Nanobody Edits Against the Ribosomal Silencing Factor RsfS, Step by Step

The target is the ribosomal silencing factor RsfS from a Chloroflexota bacterium; the sequence shown may be one domain of it.

Target sequence: MDSIEMAREIAEIISDKKGADIVILDTGKVSTITDYFVIATVESERQSKAVIEEIEKKLKTHRKLPMSVDGEANSGWVLLDYGDVIVHIFDPGTRDFYDLEDLWSNAPVVVRMQ

Starting nanobody, the first reference, numbered sequentially like the target: QVQLVESGGGLVQAGGSLRLSCAASGSLSSFRVVGWYRQAPGKQRELVAVILPFGLLRYADSVEGRSTISSDNAKNTVYLQLSSLKPEDTAVYYCNALDPSGPRDDGEGNYWGQGTQVTVSS

Computed backbone of the complex, before any changes:
């Protein structure tokens, strides 16, 4: 599973769990930190837990484990670092506050899902 | 528990510059976000500048181009350099740090200093 396949799989998992405003940024075009950001919004702690658990479960079947998982489901911002892909799960207020898409506006948008 | 102590505030004339410091009792490199907010009388607290994961910097539009945030991890200190100061910059400036776990039920994880006053006279 290459990095774009992993990013797309993560986006589909989030969409299946009713996550909103899902974006894949090609950060590798503008930075050496990682290849892709996956950014999404969840509305509750329960939804955040469900999304995180399903991502970890499905990526484990592809032998992909996160290098780190920062933030608890109720923190408003969970960061899953898979190395080549970094996943950002926000509540709506925290997403608007930090506005990572603006900071990375020079990175191409590969996927945008509602 | 982590303590944040701001310093460097004061009275400055418009067009002047000021450097704020925030000393942390713990390691700054362990926090996900560190930075500065401000609150003017009768207004909501607003972001001024933050250091985000991967070394990204975010500035409020009102201070972009006139401010620089930086850190010295060896001294556990975050700095905010403000220049071309305007009376509108008058506020209490607060240091903030968010640990990787985020806020927890016991109030840990999101730390605020007590603030330092900046007053810009015309």
């Amino acid at each position: 599973m290459d990095s774009i396949e992993m990013a797309r799989e993560i986006a589909e998992i989030i969409s299946d769990k009713k996550g909103a405003d899902i974006v894949i940024l090609d950060t590798g075009k503008v930075s050496t930190i990682t290849d892709y950001f996956v950014i999404a919004t969840v509305e509750s702690e329960r939804q955040s837990k469900a999304v995180i658990e399903e991502i970890e479960k499905k990526l484990k079947t592809h032998r992909k484990l996160p290098m780190s998982v920062d933030g608890e489901a109720n923190s408003g911002w969970v960061l899953l670092d898979y190395g080549d892909v970094i996943v950002h799960i926000f509540d709506p207020g925290t997403r608007d506050f930090y506005d990572l898409e603006d900071l990375w506006s020079n990175a191409p948008v590969v996927v945008r899902m509602q | 528990q982590v303590q944040l102590v701001e310093s460097g505030g004061g009275l400055v004339q418009a067009g002047g510059s000021l450097r704020l410091s925030c000393a942390a009792s713990g390691s700054l490199s362990s926090f996900r976000v560190v930075g500065w907010y401000r609150q003017a009388p009768g207004k909501q607290r607003e972001l001024v500048a933050v250091i985000l994961p991967f070394g990204l910097l975010r500035y409020a539009d009102s201070v972009e181009g006139r401010s620089t945030i930086s850190s010295d991890n060896a001294k556990n200190t975050v700095y905010l350099q403000l220049s071309s100061l305007k009376p509108e910059d008058t506020a209490v400036y607060y240091c903030n740090a968010l640990d990787p776990s985020g806020p927890r039920d016991d109030g840990e994880g999101n730390y605020w200093g007590q603030g330092t006053q900046v007053t810009v006279s015309s």

Every structure and every effect on binding described here was computed, not measured at the bench.

1. The first step combined three edits in CDR2 of the binder: L52→F, F54→I and L57→G. In the reference, L52 packed against target Y98, F54 sat among target I33, L79 and I86, and L57 only grazed target L103. The predicted verdict on L52→F/F54→I/L57→G was reduced binding, so the reference stayed as it was. The model gave no reliable placement for the new side chains, so their contacts cannot be read. Isoleucine lacks the aromatic ring that F54 offered a greasy patch, which may have hurt, but three edits made together cannot be told apart.

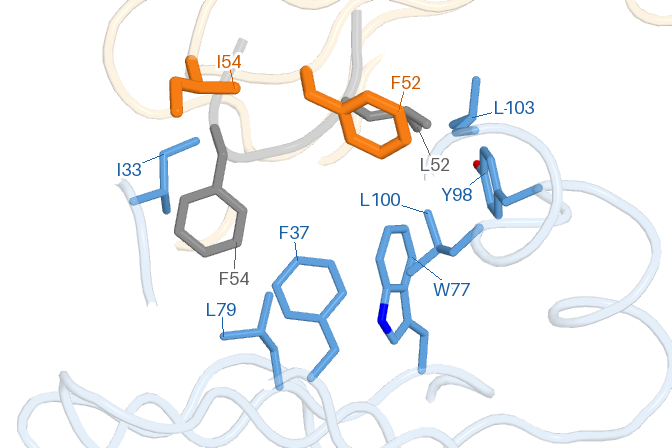
L52→F and F54→I near target I33, L79 and Y98, with the old side chains in gray, the new ones in orange and the target's residues in blue. The close-ups each come from a single predicted structure, whose polar contacts are dashed; the discussion ignores those that don't recur across predictions.

2. The next edit was V33→I in CDR1, which adds one carbon to a side chain that packed against target Y98. For the V33→I variant, the predicted binding affinity declined, and V33 was kept. No dependable pose came back, so there were no new contacts to compare. The likeliest reading is that this spot beside Y98 had little room for extra bulk.

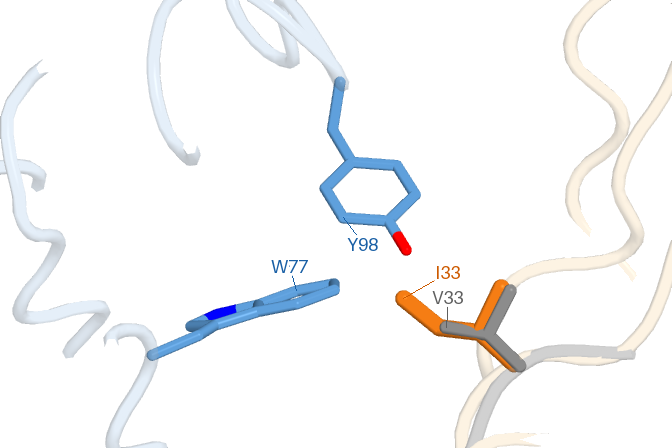
V33→I laid onto the earlier design's pose, near target W77 and Y98.

3. Step 3 returned to CDR2 with L56→V, a trim of one carbon. L56 had packed against target W104. When L56→V was introduced into the reference, binding to the target was predicted to weaken, and the edit was dropped. The model was unsure where V56 would sit. Valine is shorter than leucine, so it probably covered less of the tryptophan.

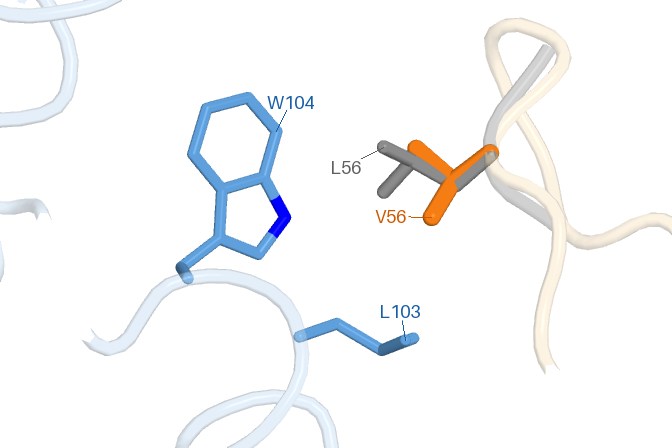
L56→V laid onto the earlier design's pose, near target L103 and W104.

4. Step 4 moved to CDR3 with R104→L, which swaps a long, positively charged side chain for a greasy one. R104 had made no steady contact with the target. Binding to the target after R104→L was predicted to be improved, tentatively, and the edited design became the new reference. The contacts do not explain the gain: L104 merely brushed target N74, and P53 of the binder lost its packing on target L79. One possible inference is that a charge without a partner was contributing little, so a nonpolar side chain cost nothing there.

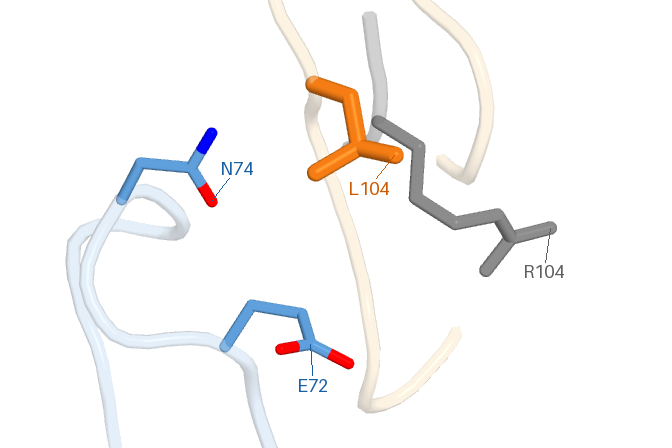
R104→L near target E72 and N74.

5. Also in CDR3, G102→A added a single methyl group to a glycine that lightly touched target S75. Per the model, G102→A probably lowered affinity for the target, so G102 remained. The pose was too uncertain to yield contacts. Glycine is the smallest residue, and even a methyl group may have been too much here.

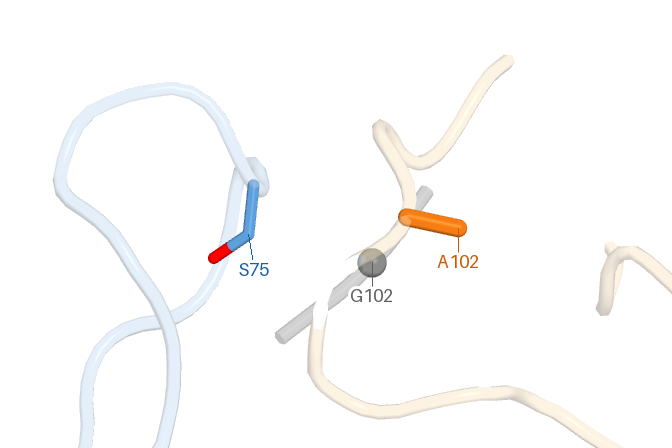
G102→A near target S75.

6. Step 6 tested R32→K in CDR1, which keeps the positive charge but changes the group that carries it. The side chain of R32 had hydrogen-bonded to the backbone of target D70 and W77 while packing on both residues. The predicted verdict on R32→K was greatly reduced binding, and R32 stayed. No trustworthy placement emerged for K32. Arginine can form more hydrogen bonds at once than lysine, so charge alone was probably not enough.

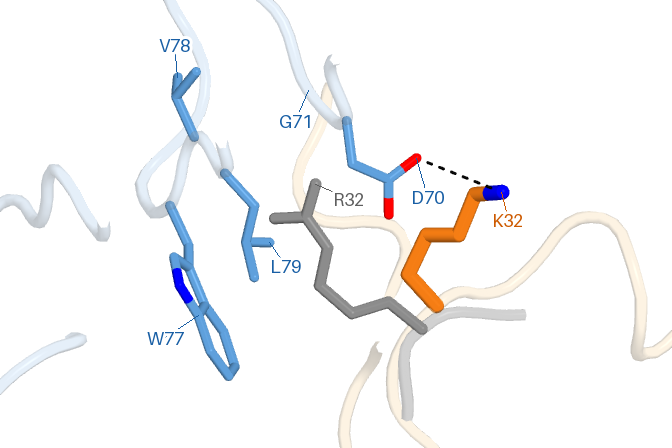
R32→K near target D70, W77 and L79.

7. V33→Y came next, putting a large aromatic side chain where a small valine packed against target Y98. For the V33→Y variant, the predicted binding affinity declined sharply, and the reference was unchanged. Again the model could not settle the new side chain. The likely trouble was size, in keeping with the smaller drop predicted for isoleucine at the same position.

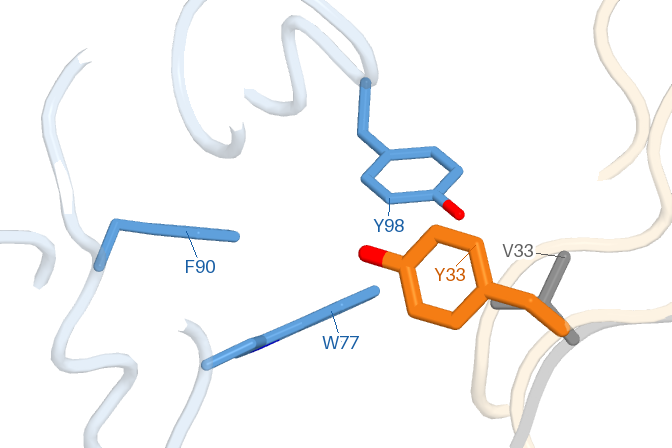
V33→Y laid onto the earlier design's pose, near target W77, F90 and Y98.

8. Step 8 joined F54→Y in CDR2 with P100→L and P103→G in CDR3. F54 now packed on target I33, F37, L79 and I86; P100 packed on target D70 and shared a backbone-to-backbone hydrogen bond with target G71; P103 only skimmed target S75. When F54→Y/P100→L/P103→G was introduced into the reference, binding to the target was predicted to improve, and all three edits were carried forward. Y54 kept most of its greasy neighbors and added a hydrogen bond to target D81. L100 packed on target D70, W77 and L79, and its backbone hydrogen-bonded to target S75. G103 touched S75 as lightly as before. Elsewhere, L104 now packed on target F97, while R32 lost its hydrogen bonds to the target backbone. Tyrosine's hydroxyl plausibly suited the acidic D81, but the credit cannot be divided among three edits.

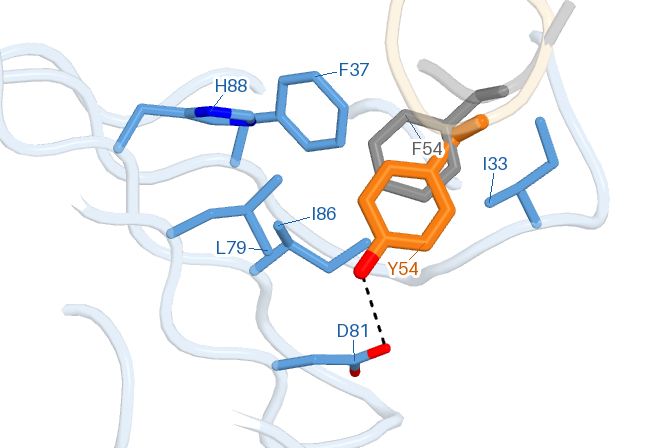
F54→Y near target I33, L79, D81 and I86.

9. G102→D revisited the CDR3 glycine that lightly touched target S75, this time with a larger, negatively charged side chain. Binding to the target after G102→D was predicted to be greatly reduced, tentatively, and the glycine was kept. No confident contacts could be assigned to D102 of the binder. Added size is the simplest explanation, since alanine had also been predicted to do worse here.

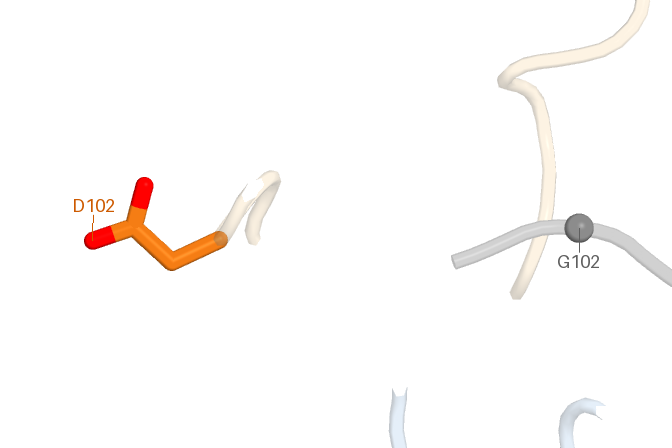
G102→D laid onto the earlier design's pose, with no target residue close enough to be drawn.

10. Step 10 combined Y54→H and R58→L in CDR2 with L100→F in CDR3. Y54 packed on target I33, L79 and I86 and hydrogen-bonded to D81. The side chain of R58 hydrogen-bonded to the backbone of target F97 and packed on Y98 and L103. L100 packed on target D70, W77 and L79, with its backbone bonded to S75. Per the model, Y54→H/R58→L/L100→F probably lowered affinity for the target by a wide margin, and none of the three was kept. The new arrangement was not resolved. Leucine cannot replace the side-chain hydrogen bond of R58, which may be part of the story, but nothing here isolates it.

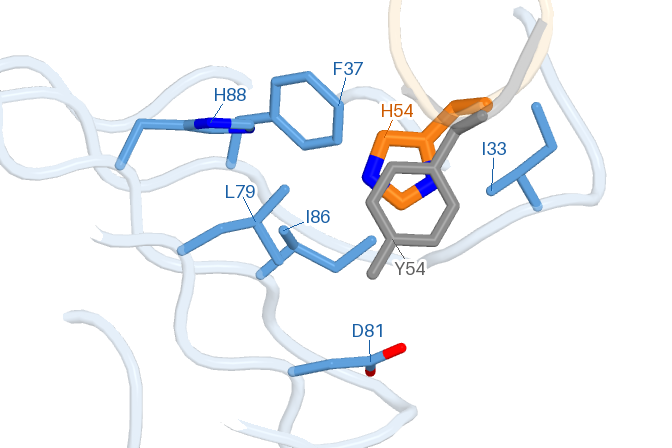
Y54→H laid onto the earlier design's pose, near target I33, L79, D81 and I86.

11. L56→E put a negative charge at the CDR2 position where leucine packed on target L103 and W104. The predicted verdict on L56→E was reduced binding, and L56 was retained. E56 still packed on target W104 and also met I33, but it left L103, and framework residue L47 of the binder lost its packing on target F97. A charged side chain was probably a poor match for such greasy surroundings.

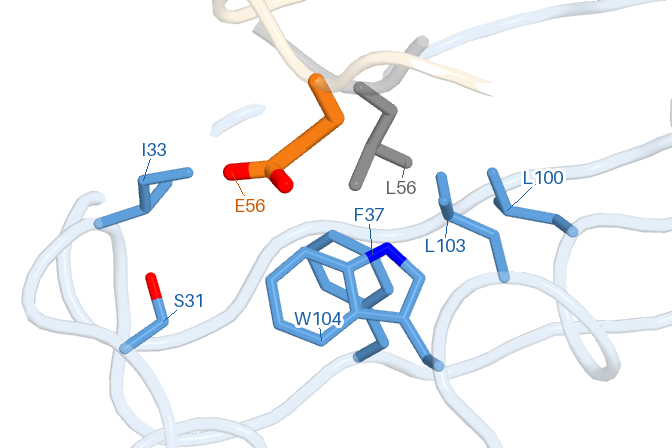
L56→E near target I33, L103 and W104.

12. Step 12 joined R32→Y in CDR1, Y54→I in CDR2 and L100→N in CDR3. R32 now packed on target D70 and formed a salt bridge with it; Y54 and L100 held the contacts described in step 10. For the R32→Y/Y54→I/L100→N variant, the predicted binding affinity declined severely, and the reference stood. The model offered no firm pose. Tyrosine lacks the positive charge that R32 presented to D70, a plausible cost, although the three edits cannot be separated.

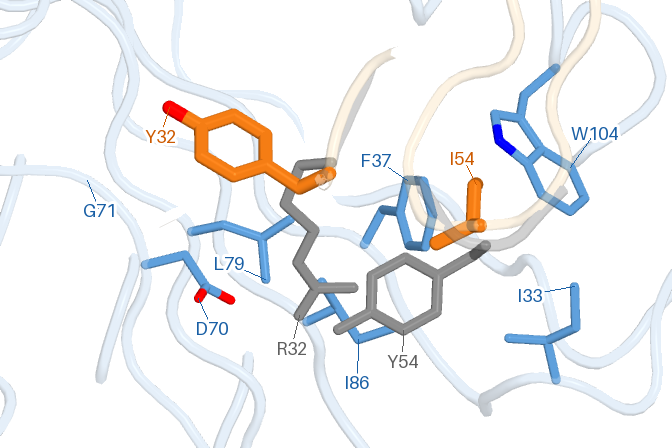
R32→Y and Y54→I laid onto the earlier design's pose, near target I33, D70, L79 and I86.

13. L100→Y changed the CDR3 residue that packed on target D70, W77 and L79 and whose backbone hydrogen-bonded to S75. When L100→Y was introduced into the reference, binding to the target was predicted to improve, and Y100 was carried forward. Y100 itself packed only on D70. Around it, the side chain of R32 regained a hydrogen bond to the backbone of W77 and packed there, though its salt bridge with D70 was lost. Tyrosine's polar hydroxyl may suit a place beside an acid better than leucine does, but the contacts alone do not settle the matter.

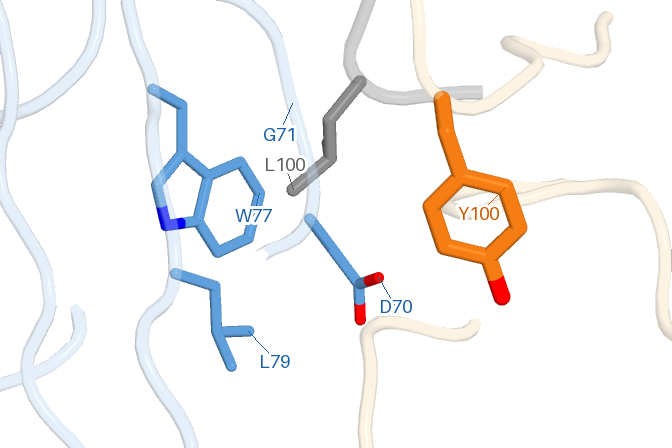
L100→Y near target D70, W77 and L79.

14. R58→K in CDR2 traded one positive side chain for another. R58 hydrogen-bonded through its side chain to the backbone of target Y98, formed a salt bridge with target D102 and packed on L103. Binding to the target after R58→K was predicted to be improved, tentatively, and K58 joined the reference. K58 kept the hydrogen bond to the backbone of Y98 and packed on both Y98 and L103, but the salt bridge was gone. The contacts do not clearly explain a gain; they show only that lysine could preserve the main features of arginine here.

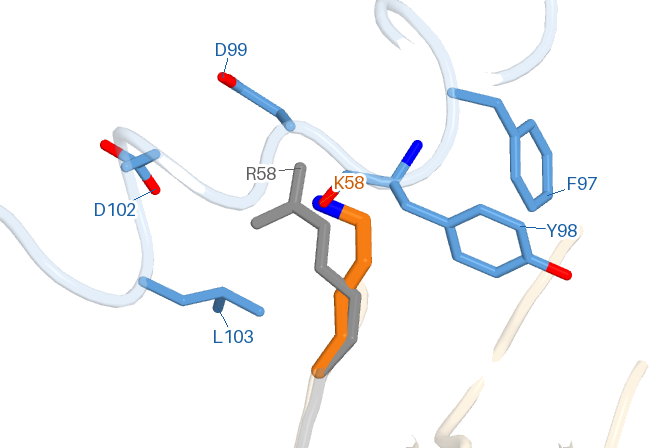
R58→K near target F97, Y98, D102 and L103.

15. Step 15 brought together L56→I and L57→A in CDR2 and G103→D in CDR3. L56 packed on target F37 and W104, L57 grazed L103, and G103 grazed S75. Per the model, L56→I/L57→A/G103→D probably lowered affinity for the target by a large amount, and the reference was kept. I56 exchanged F37 for L103 while holding W104; A57 and D103 made only glancing contacts. L52 also lost its packing on W77, and K58 its hydrogen bond to the backbone of Y98. These modest shifts do not account for so large a drop, and no single edit can be blamed.

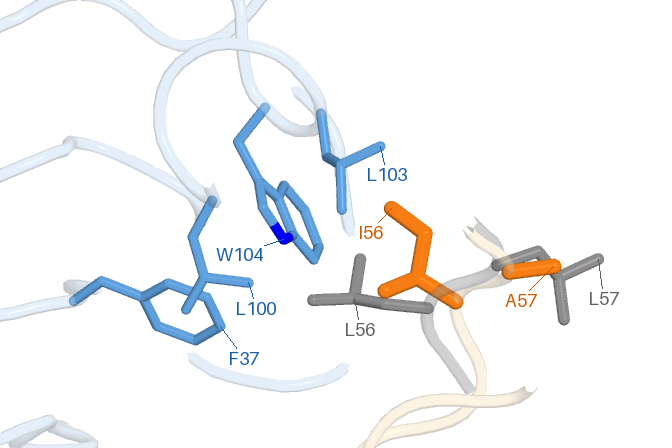
L56→I and L57→A near target F37, L103 and W104.

16. Y54→R replaced the CDR2 tyrosine that packed on target I33, D81 and I86 and hydrogen-bonded to D81. The predicted verdict on Y54→R was greatly reduced binding, and Y54 stayed. On paper R54 looked well connected, with salt bridges to target D70 and D81, a hydrogen bond to S68 and packing on L79. It had, however, lost I33 and I86. The new charge pairs probably did not repay the loss of an aromatic ring among greasy residues.

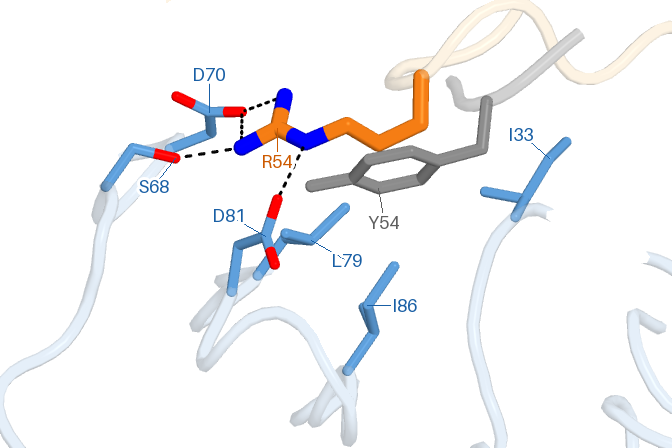
Y54→R near target I33, D70, D81 and I86.

17. L57→F enlarged a CDR2 side chain that only skimmed target L103. For the L57→F variant, the predicted binding affinity held steady, and the edit was not carried forward. F57 touched L103 just as lightly. L56 gained packing on L103, while L52 lost W77 and K58 lost its bond to the backbone of Y98. Those same two losses appeared in step 15, so they alone are unlikely to explain that decline.

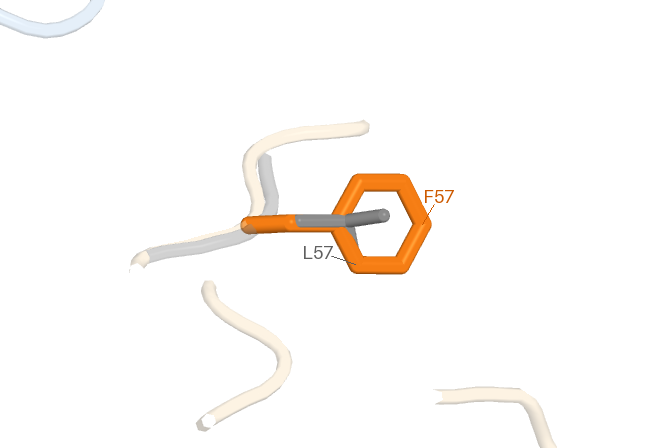
L57→F, with no target residue close enough to be drawn.

18. Y100→K put a positive charge at the CDR3 position where tyrosine packed on target D70. When Y100→K was introduced into the reference, binding to the target was predicted to be essentially unchanged, and Y100 was retained. K100 still packed on D70 and added a backbone-to-backbone hydrogen bond with G71, while L52 lost W77 and L56 lost F37. Lysine's attraction to the acidic D70 may have offset what the aromatic ring had supplied.

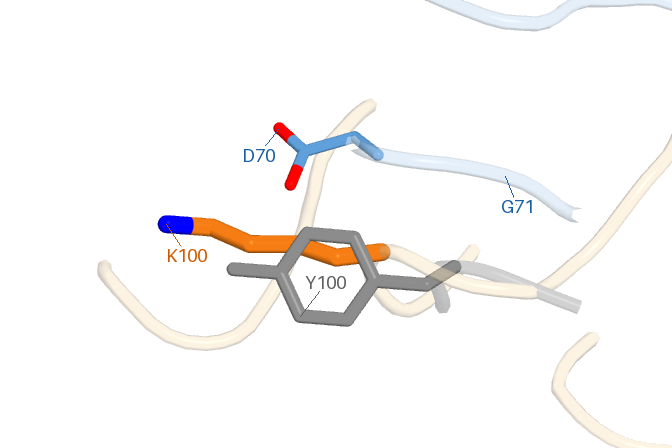
Y100→K near target D70 and G71.

The best design overall was the reference set in step 14. It differs from the start by F54→Y, R58→K, P100→Y, P103→G and R104→L, and its binding was predicted to be far better than that of the starting nanobody.

Final nanobody: QVQLVESGGGLVQAGGSLRLSCAASGSLSSFRVVGWYRQAPGKQRELVAVILPYGLLKYADSVEGRSTISSDNAKNTVYLQLSSLKPEDTAVYYCNALDYSGGLDDGEGNYWGQGTQVTVSS

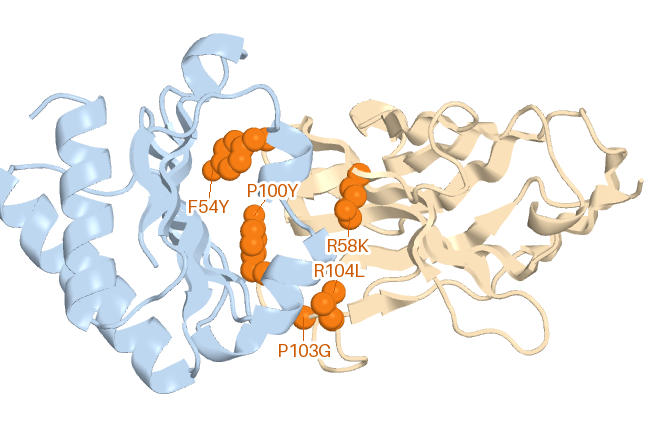
The whole final complex, with the target in pale blue, the binder in pale orange and the side chains that differ from the start as orange spheres.

What the predictions favor for this target is a greasy core with a few well-placed polar groups. At 54, they favor an aromatic side chain among target I33, L79 and I86, with tyrosine also reaching D81; arginine there was strongly disfavored despite its salt bridges. At 56, leucine against W104 was preferred to shorter valine or charged glutamate. At 33, small valine beside Y98 was preferred to anything larger. At 32, arginine appears hard to replace, since even lysine was predicted to do far worse.

Position 58 favors a positive side chain that can bond to the backbone of Y98, with lysine ahead of arginine; leucine was tried only alongside other edits. At 100, next to D70, tyrosine was preferred to leucine and lysine was its equal, while phenylalanine and asparagine were never tested alone. Leucine at 104 was favored over arginine and packs on T94, F97 and Y98 in the final model. Glycine is best left at 102, where both alanine and aspartate were predicted to hurt. Position 57 tolerated phenylalanine and seems to matter less. The main things to avoid are extra bulk at 33 and 102, and charge at 54 and 56.